# Nanobody mutations at the MraZ interface

The target is the bacterial transcriptional regulator MraZ.

Target sequence: MFIGEYQHNLDAKKRLAIPAKFRKELGKDAILTRGLDNCLFVFPSEQWKDLATKLGQNPGRSYTRLLLSGASEVDFDSLGRILVPDNLKDYAGLKKETVIIGVLNRLEIWDAKKWNNYKLNLEKDSDKVAEKLEELGII

Starting nanobody, numbered sequentially along the chain: QVQLQESGGGLVQAGGSLRLSCAASGNVFNILFMGWYRQAPGKEREFVAGILIDFIDYADSVKGRFTISRDNAKNTVYLQMNSLKPEDTAVYYCAALSAQTAEYYWGQGTQVTVSS

Modelled complex:
Amino acid sequence: MFIGEYQHNLDAKKRLAIPAKFRKELGKDAILTRGLDNCLFVFPSEQWKDLATKLGQNPGRSYTRLLLSGASEVDFDSLGRILVPDNLKDYAGLKKETVIIGVLNRLEIWDAKKWNNYKLNLEKDSDKVAEKLEELGII
Amino acid sequence: QVQLQESGGGLVQAGGSLRLSCAASGNVFNILFMGWYRQAPGKEREFVAGILIDFIDYADSVKGRFTISRDNAKNTVYLQMNSLKPEDTAVYYCAALSAQTAEYYWGQGTQVTVSS
């Protein structure tokens, strides 16, 4: 189970330290792939295998080919870092500052500014929904 | 674990338009794929359009006429169907693939009927 938020920097060689707590839950290797909202997803390799099998049941779909070919198997080095391939770094718009979050079944890697903006927008939307429900007398 | 509710089907004249919606509920956090399939009477269910992460694909028969979109915040996928033809008549099913279970989930379907 992956829980928490950690700030780390992407180094000049595009390596990123993954917290030891998360590495323990990921196992010996992991799959790095495109994620929703222009972040990156990190899956345990076994969980990714199950997903890839289900995706492969629809051969010839362009989205299956593009997702699988763009995914990257990553190993942890002796300092617990992974290499972020250029295609995934560019997709997520990663700069120097990153945020790694645990979201139960996976990790997500975000550009730090993008993540902070995403959180700010979620807080605004929650306030608007709560305010509207009170106005209507529902809560 | 995942429930899908389609809406927006109905009867429309050829050349017309419809917009289908599919809202996901339940364990929605792990939905990576959402899409549309259709099944005409006496035929097998066929792929129409889908979104996997940020990748979109369409069946050749609907390219240029149908547009799929997804609202991740609402866990809802939309299918804008333009220039409808009688051969588009079918029950349209929403489908989702869960990363957690590695299973496809299906809605109950919505009827689209295109009259000439």
């Amino acid at each position: 189970m992956f829980i928490g938020e950690y700030q780390h920097n992407l180094d000049a060689k595009k390596r990123l330290a993954i917290p030891a707590k998360f590495r323990k839950e990921l196992g010996k290797d992991a799959i790095l792939t495109r994620g929703l909202d222009n972040c990156l997803f990190v899956f345990p390799s076994e969980q990714w295998k199950d997903l890839a099998t289900k995706l492969g049941q629809n051969p010839g779909r362009s989205y299956t080919r593009l997702l699988l070919s763009g995914a990257s198997e990553v190993d942890f080095d002796s300092l617990g870092r992974i290499l972020v391939p250029d295609n995934l770094k560019d997709y997520a718009g990663l700069k120097k500052e990153t945020v790694i979050i645990g979201v139960l079944n996976r990790l997500e890697i975000w550009d730090a500014k993008k993540w902070n903006n995403y959180k700010l927008n979620l807080e605004k939307d929650s306030d608007k929904v709560a305010e509207k429900l009170e106005e209507l007398g529902i809560i | 674990q995942v429930q899908l509710q389609e809406s927006g089907g109905g009867l429309v004249q050829a050349g017309g338009s419809l917009r289908l919606s599919c809202a996901a509920s339940g364990n929605v956090f792990n939905i990576l794929f959402m899409g549309w399939y259709r099944q005409a009477p006496g035929k097998e269910r066929e792929f129409v359009a889908g979104i996997l992460i940020d990748f979109i694909d369409y069946a050749d028969s609907v390219k240029g006429r149908f547009t799929i979109s997804r609202d991740n915040a609402k866990n809802t996928v939309y299918l804008q169907m333009n220039s409808l033809k009688p051969e588009d008549t079918a029950v349209y099913y929403c489908a989702a693939l869960s990363a957690q279970t590695a299973e496809y989930y299906w809605g109950q379907g919505t009827q689209v009927t295109v009259s000439s």

All structures and outcomes below are model predictions, plausible but not verified by measurement.

## Contacts with the target's arginines

The first design, D54L, replaces a CDR2 aspartate that forms a salt bridge with MraZ Arg34 and rests against Tyr91. Predicted affinity falls, and the parent sequence is kept. The model cannot place this variant reliably, but leucine's inability to pair with arginine is a possible cause.

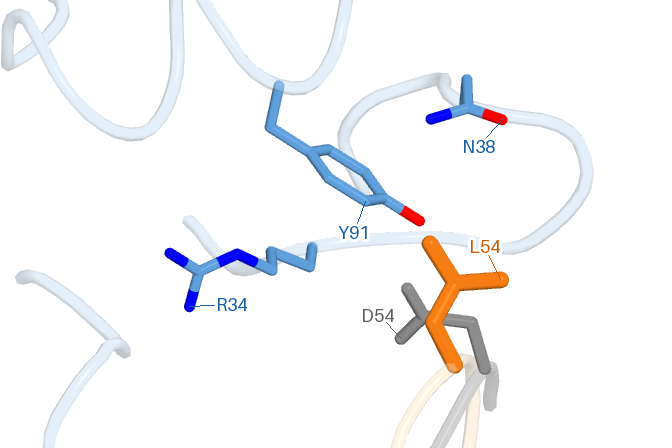
D54L near MraZ Arg34, Asn38 and Tyr91, with the old side chain in gray, the new one in orange and target residues in blue. These views use one predicted model apiece and draw its polar contacts as dashes; the text goes by what most predictions agree on, which may be fewer bonds.

N30D changes a CDR1 asparagine that hydrogen-bonds to MraZ Asn105 and Arg106. This design outperforms in silico and becomes the parent sequence. Asp30 forms a salt bridge with Arg106, while the CDR3 backbone takes up hydrogen bonding to Asn105. Both plausibly contribute.

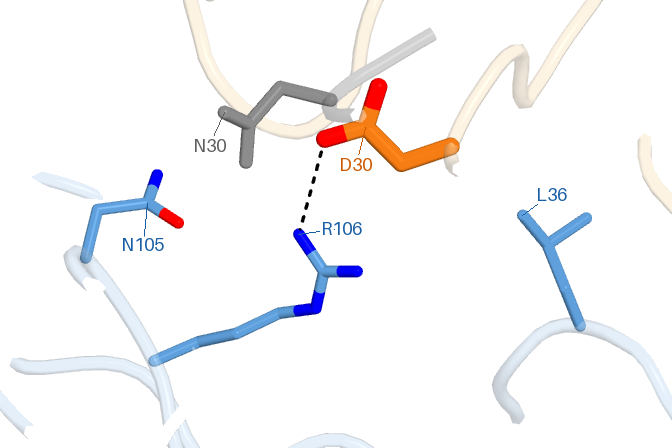
N30D beside MraZ Leu36, Asn105 and Arg106.

D54Y and D57F together put aromatic rings into CDR2. Binder Asp54 now only grazes MraZ Arg34 and Tyr91, while Asp57 hydrogen-bonds to Ser62 and lies against Tyr63. Predicted affinity is far lower, and both mutations are dropped. No dependable structure emerges, so the effects of added bulk and lost charge cannot be separated.

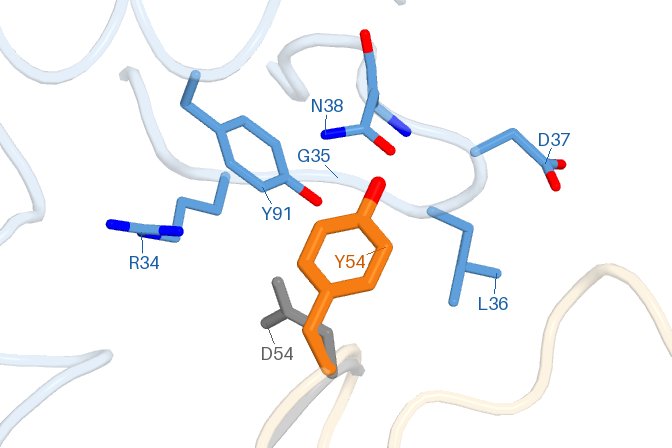
D54Y laid onto the parent's pose, near MraZ Arg34, Asp37, Asn38 and Tyr91.

## The helical surface and its edges

L32F alters a CDR1 leucine touching MraZ Leu36 and Leu51. It comes with Y104W in CDR3, where tyrosine lies against the target's Lys54 and hydrogen-bonds to its backbone. Predicted affinity is about the same, so the parent sequence stays. Phe32 trades Leu36 for Trp48, and Trp104 keeps the tyrosine's contacts while reaching Leu55 and Asn58. CDR2 loses some packing on the target's Tyr63 and Leu67, which may offset these gains.

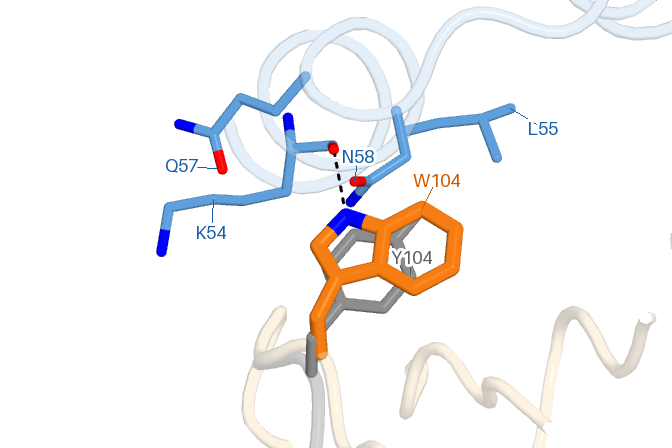
Y104W beside MraZ Lys54, Leu55 and Asn58.

D30F replaces the binder aspartate paired with MraZ Arg106. The mutation is computed to be unfavorable and is not kept. Phe30 rests on the target's Leu104 and Asn105, but the salt bridge is gone, as are some CDR3 backbone hydrogen bonds. Packing here seems a poor substitute for a polar bond to the arginine.

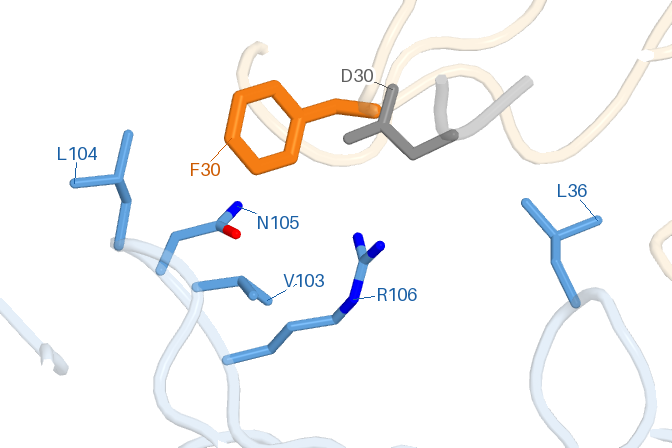
D30F near MraZ Leu104, Asn105 and Arg106.

L52F and L97S change two binder leucines: Leu52 in CDR2 contacts MraZ Leu55, Tyr63 and Leu67, and Leu97 in CDR3 contacts Leu51, Lys54 and Leu55. The pair is predicted to be severely damaging and is discarded. The variant's placement is uncertain. Phenylalanine may crowd its site, serine may leave a hydrophobic patch uncovered, or both.

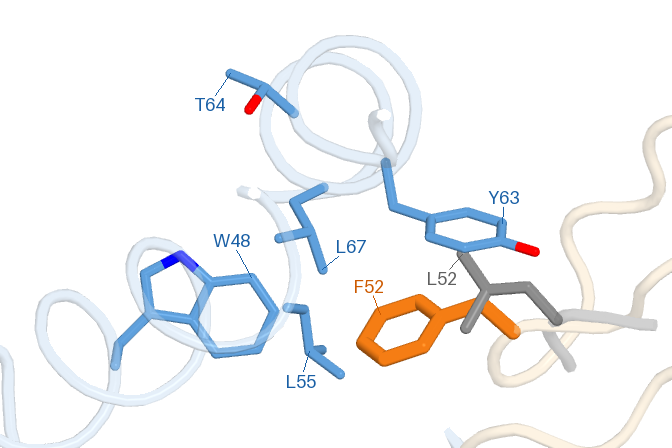
L52F among MraZ Leu55, Tyr63 and Leu67.

D57V removes the CDR2 carboxylate that hydrogen-bonds to MraZ Ser62 beside Tyr63. The design underperforms in silico, leaving the parent sequence unchanged. Val57 still touches Tyr63 and makes a backbone hydrogen bond to it, but the Ser62 bond is lost, along with some neighboring CDR2 packing. This target loop probably prefers a short hydrogen-bond acceptor.

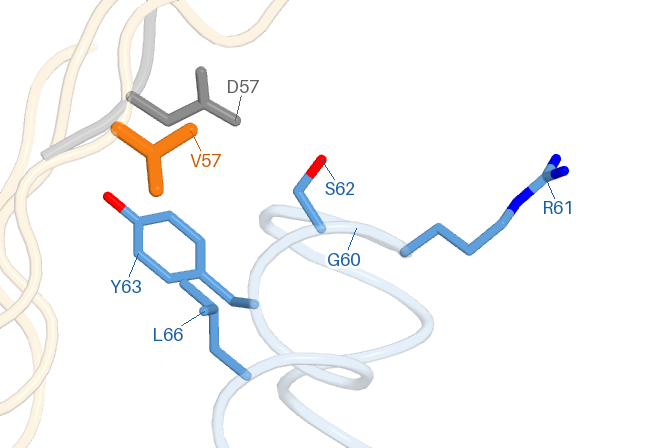
D57V near MraZ Arg61, Ser62 and Tyr63.

The next design combines F29S, at a CDR1 residue that only brushes MraZ Leu36, with Y104W, at the tyrosine against the target's Lys54. Predicted affinity rises, and both mutations are carried forward. Ser29 stays marginal, while Trp104 again extends to Leu55 and Asn58. The broader ring may help, but the earlier design containing it shows no gain, so neither mutation can take sole credit.

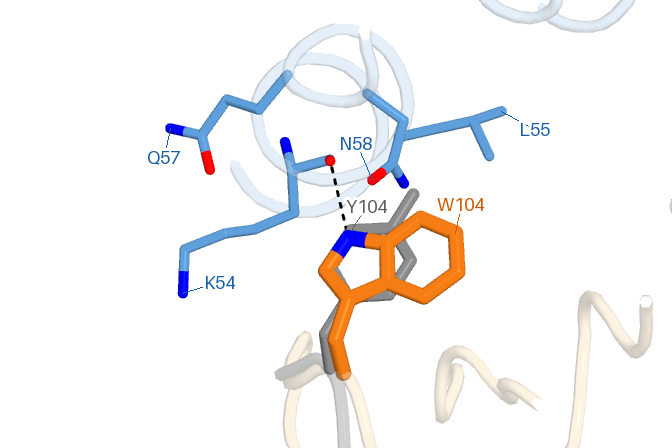
Y104W with MraZ Lys54, Leu55, Gln57 and Asn58.

F55I replaces a CDR2 phenylalanine lying against MraZ Arg34 and Leu66. It is predicted to be tolerated, with no clear benefit, and is not adopted. Ile55 keeps Leu66 and exchanges Arg34 for Tyr63, suggesting that the ring is dispensable.

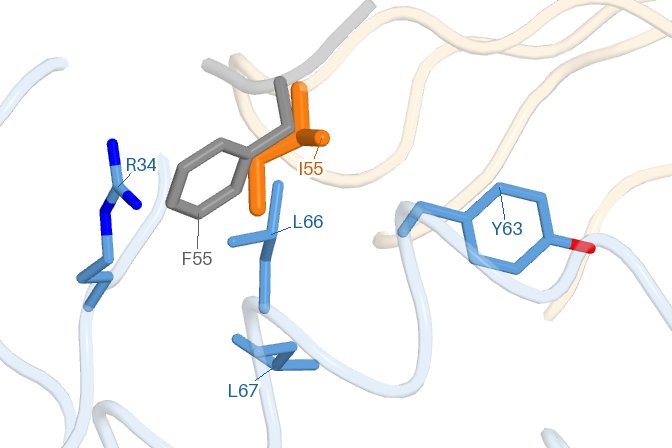
F55I near MraZ Arg34, Tyr63 and Leu66.

## CDR3 against the strands and helix

A99W enlarges a CDR3 alanine whose backbone hydrogen-bonds to MraZ Asn105. Predicted affinity falls sharply, and alanine stays. Trp99 contacts the target's Leu51, Asn105 and Arg106, but the backbone bond disappears. So do the salt bridges from binder Asp30 to Arg106 and from binder Glu103 to Lys54. The indole is probably too large to fit without displacing its neighbors.

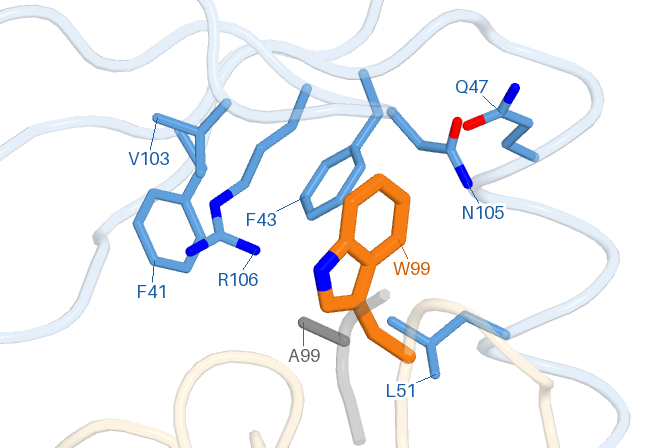
A99W among MraZ Phe41, Leu51, Asn105 and Arg106.

A99V changes the same alanine, with its backbone bond to MraZ Asn105, to a branched residue. This mutation is computed to be favorable and enters the parent sequence. Val99 retains the bond and packs against the target's Phe41, Phe43 and Arg106. Valine appears to fill a small hydrophobic space that alanine leaves open and tryptophan overfills.

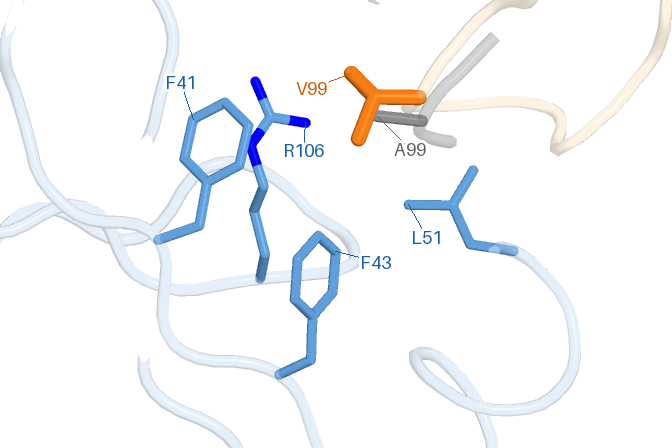
A99V beside MraZ Phe41, Phe43 and Arg106.

L97F replaces the CDR3 leucine now touching MraZ Leu51 and Leu55. Predicted affinity is higher, and the mutation is retained. Phe97 keeps both contacts and adds Lys54, while binder Val99 gains Leu51. The ring likely covers more of the helix's nonpolar face, including the lysine's hydrocarbon chain.

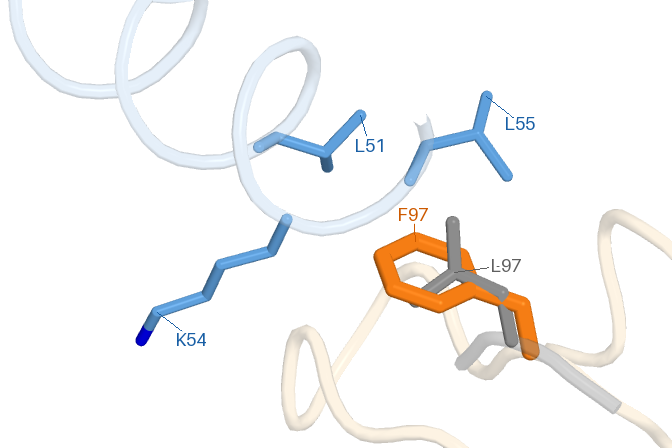
L97F against MraZ Leu51, Lys54 and Leu55.

## CDR1 and CDR2 around MraZ Leu36 and Tyr63

L32G removes a CDR1 side chain resting on MraZ Leu36, and D57Q lengthens the CDR2 residue bonded to the side chain and backbone of the target's Ser62. The design underperforms in silico and is set aside. Gly32 scarcely reaches Leu36, and Gln57 touches Arg61, Tyr63 and Leu66 without the Ser62 bonds. Either loss could account for the result.

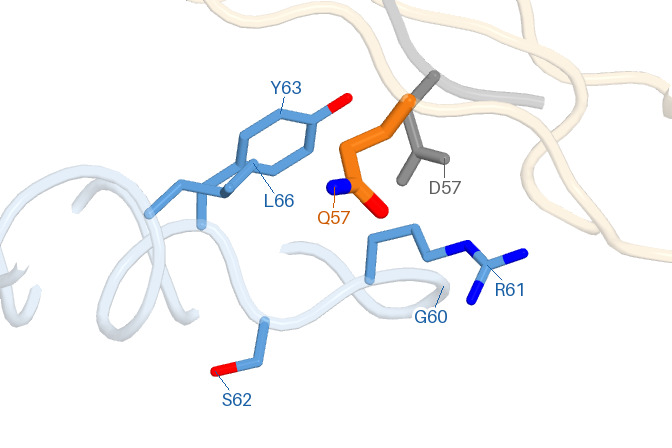
D57Q near MraZ Arg61, Ser62, Tyr63 and Leu66.

Another design combines D30N, F33L, I53L and F55D. In CDR1, Asp30 pairs with MraZ Arg106 and Phe33 contacts Tyr63. In CDR2, Ile53 touches the target's Arg34, and Phe55 touches Arg34 and Leu66. The combination is predicted to be advantageous and becomes the parent sequence. Asn30 holds Arg106 by a hydrogen bond, Leu33 keeps Tyr63, and Leu53 spreads across Arg34, Gly35 and Leu36. Asp55 takes over the Arg34 salt bridge from binder Asp54. Wider packing and a relocated charge may explain the gain, but no single mutation is isolated.

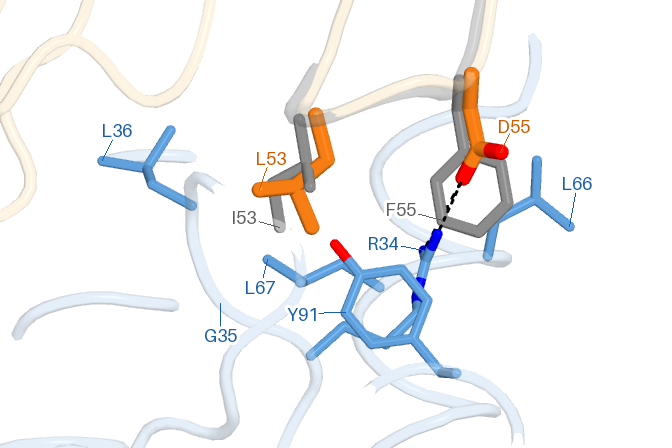
I53L and F55D near MraZ Arg34, Gly35, Leu36 and Leu66.

L33V and L53G shorten the binder leucines that contact, respectively, MraZ Tyr63 and the stretch from Arg34 to Leu36. Predicted affinity is much lower, and neither is kept. Val33 still touches Tyr63, whereas Gly53 makes no lasting contact, and binder Leu52 loses the target's Leu67. The missing side chain at position 53 is the likelier cause, although valine may contribute.

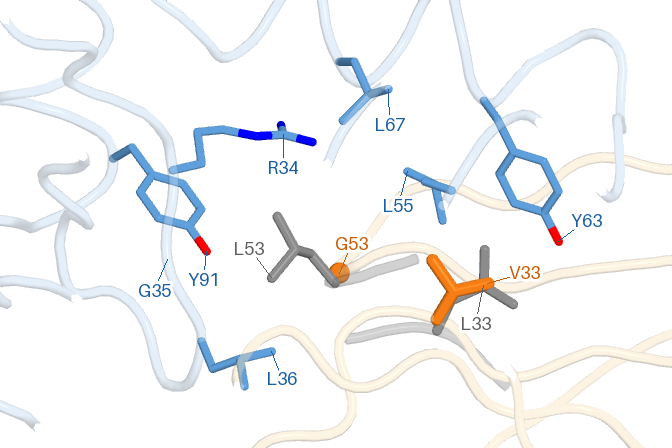
L53G and L33V near MraZ Arg34, Gly35, Leu36 and Tyr63.

## The complete interface

The best design is the one produced by D30N, F33L, I53L and F55D. It far outperforms the starting nanobody in silico, and its interface is modelled with confidence. It carries F29S, F33L, I53L, F55D, L97F, A99V and Y104W, with position 30 back at its original asparagine.

Final sequence: QVQLQESGGGLVQAGGSLRLSCAASGNVSNILLMGWYRQAPGKEREFVAGILLDDIDYADSVKGRFTISRDNAKNTVYLQMNSLKPEDTAVYYCAAFSVQTAEWYWGQGTQVTVSS

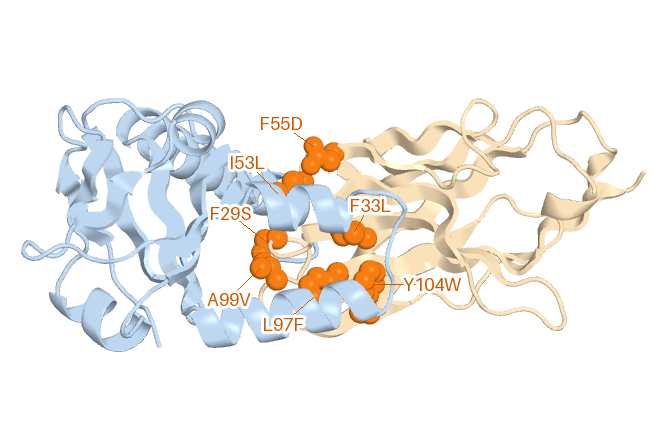
The final complex, with MraZ in pale blue, the nanobody in pale orange and side chains that differ from the start as orange spheres.

The predictions favor a hydrophobic center with side chains sized to their sites. Binder Phe97 and Trp104 cover the MraZ helix bearing Leu51, Lys54 and Leu55, while a compact valine at 99 meets Phe41 and Phe43 and keeps its backbone bond to Asn105. Binder leucines at 33 and 52 contact the target's Tyr63, and those at 32 and 53 contact Leu36.

Around this center, the predictions favor short polar residues: aspartate or asparagine at binder position 30 for MraZ Arg106, aspartate at 54 or 55 for Arg34, and aspartate at 57 for the Arg61 to Tyr63 segment. Framework Tyr37, Phe47 and Asp60 add contacts from the target's Asn58 to Tyr63.

The predictions disfavor hydrophobic replacements at binder positions 30, 54 and 57, and a residue as bulky as tryptophan at 99. Cutting the leucines at 32, 53 or 97 down to glycine or serine also looks unfavorable, though that evidence comes only from paired mutations.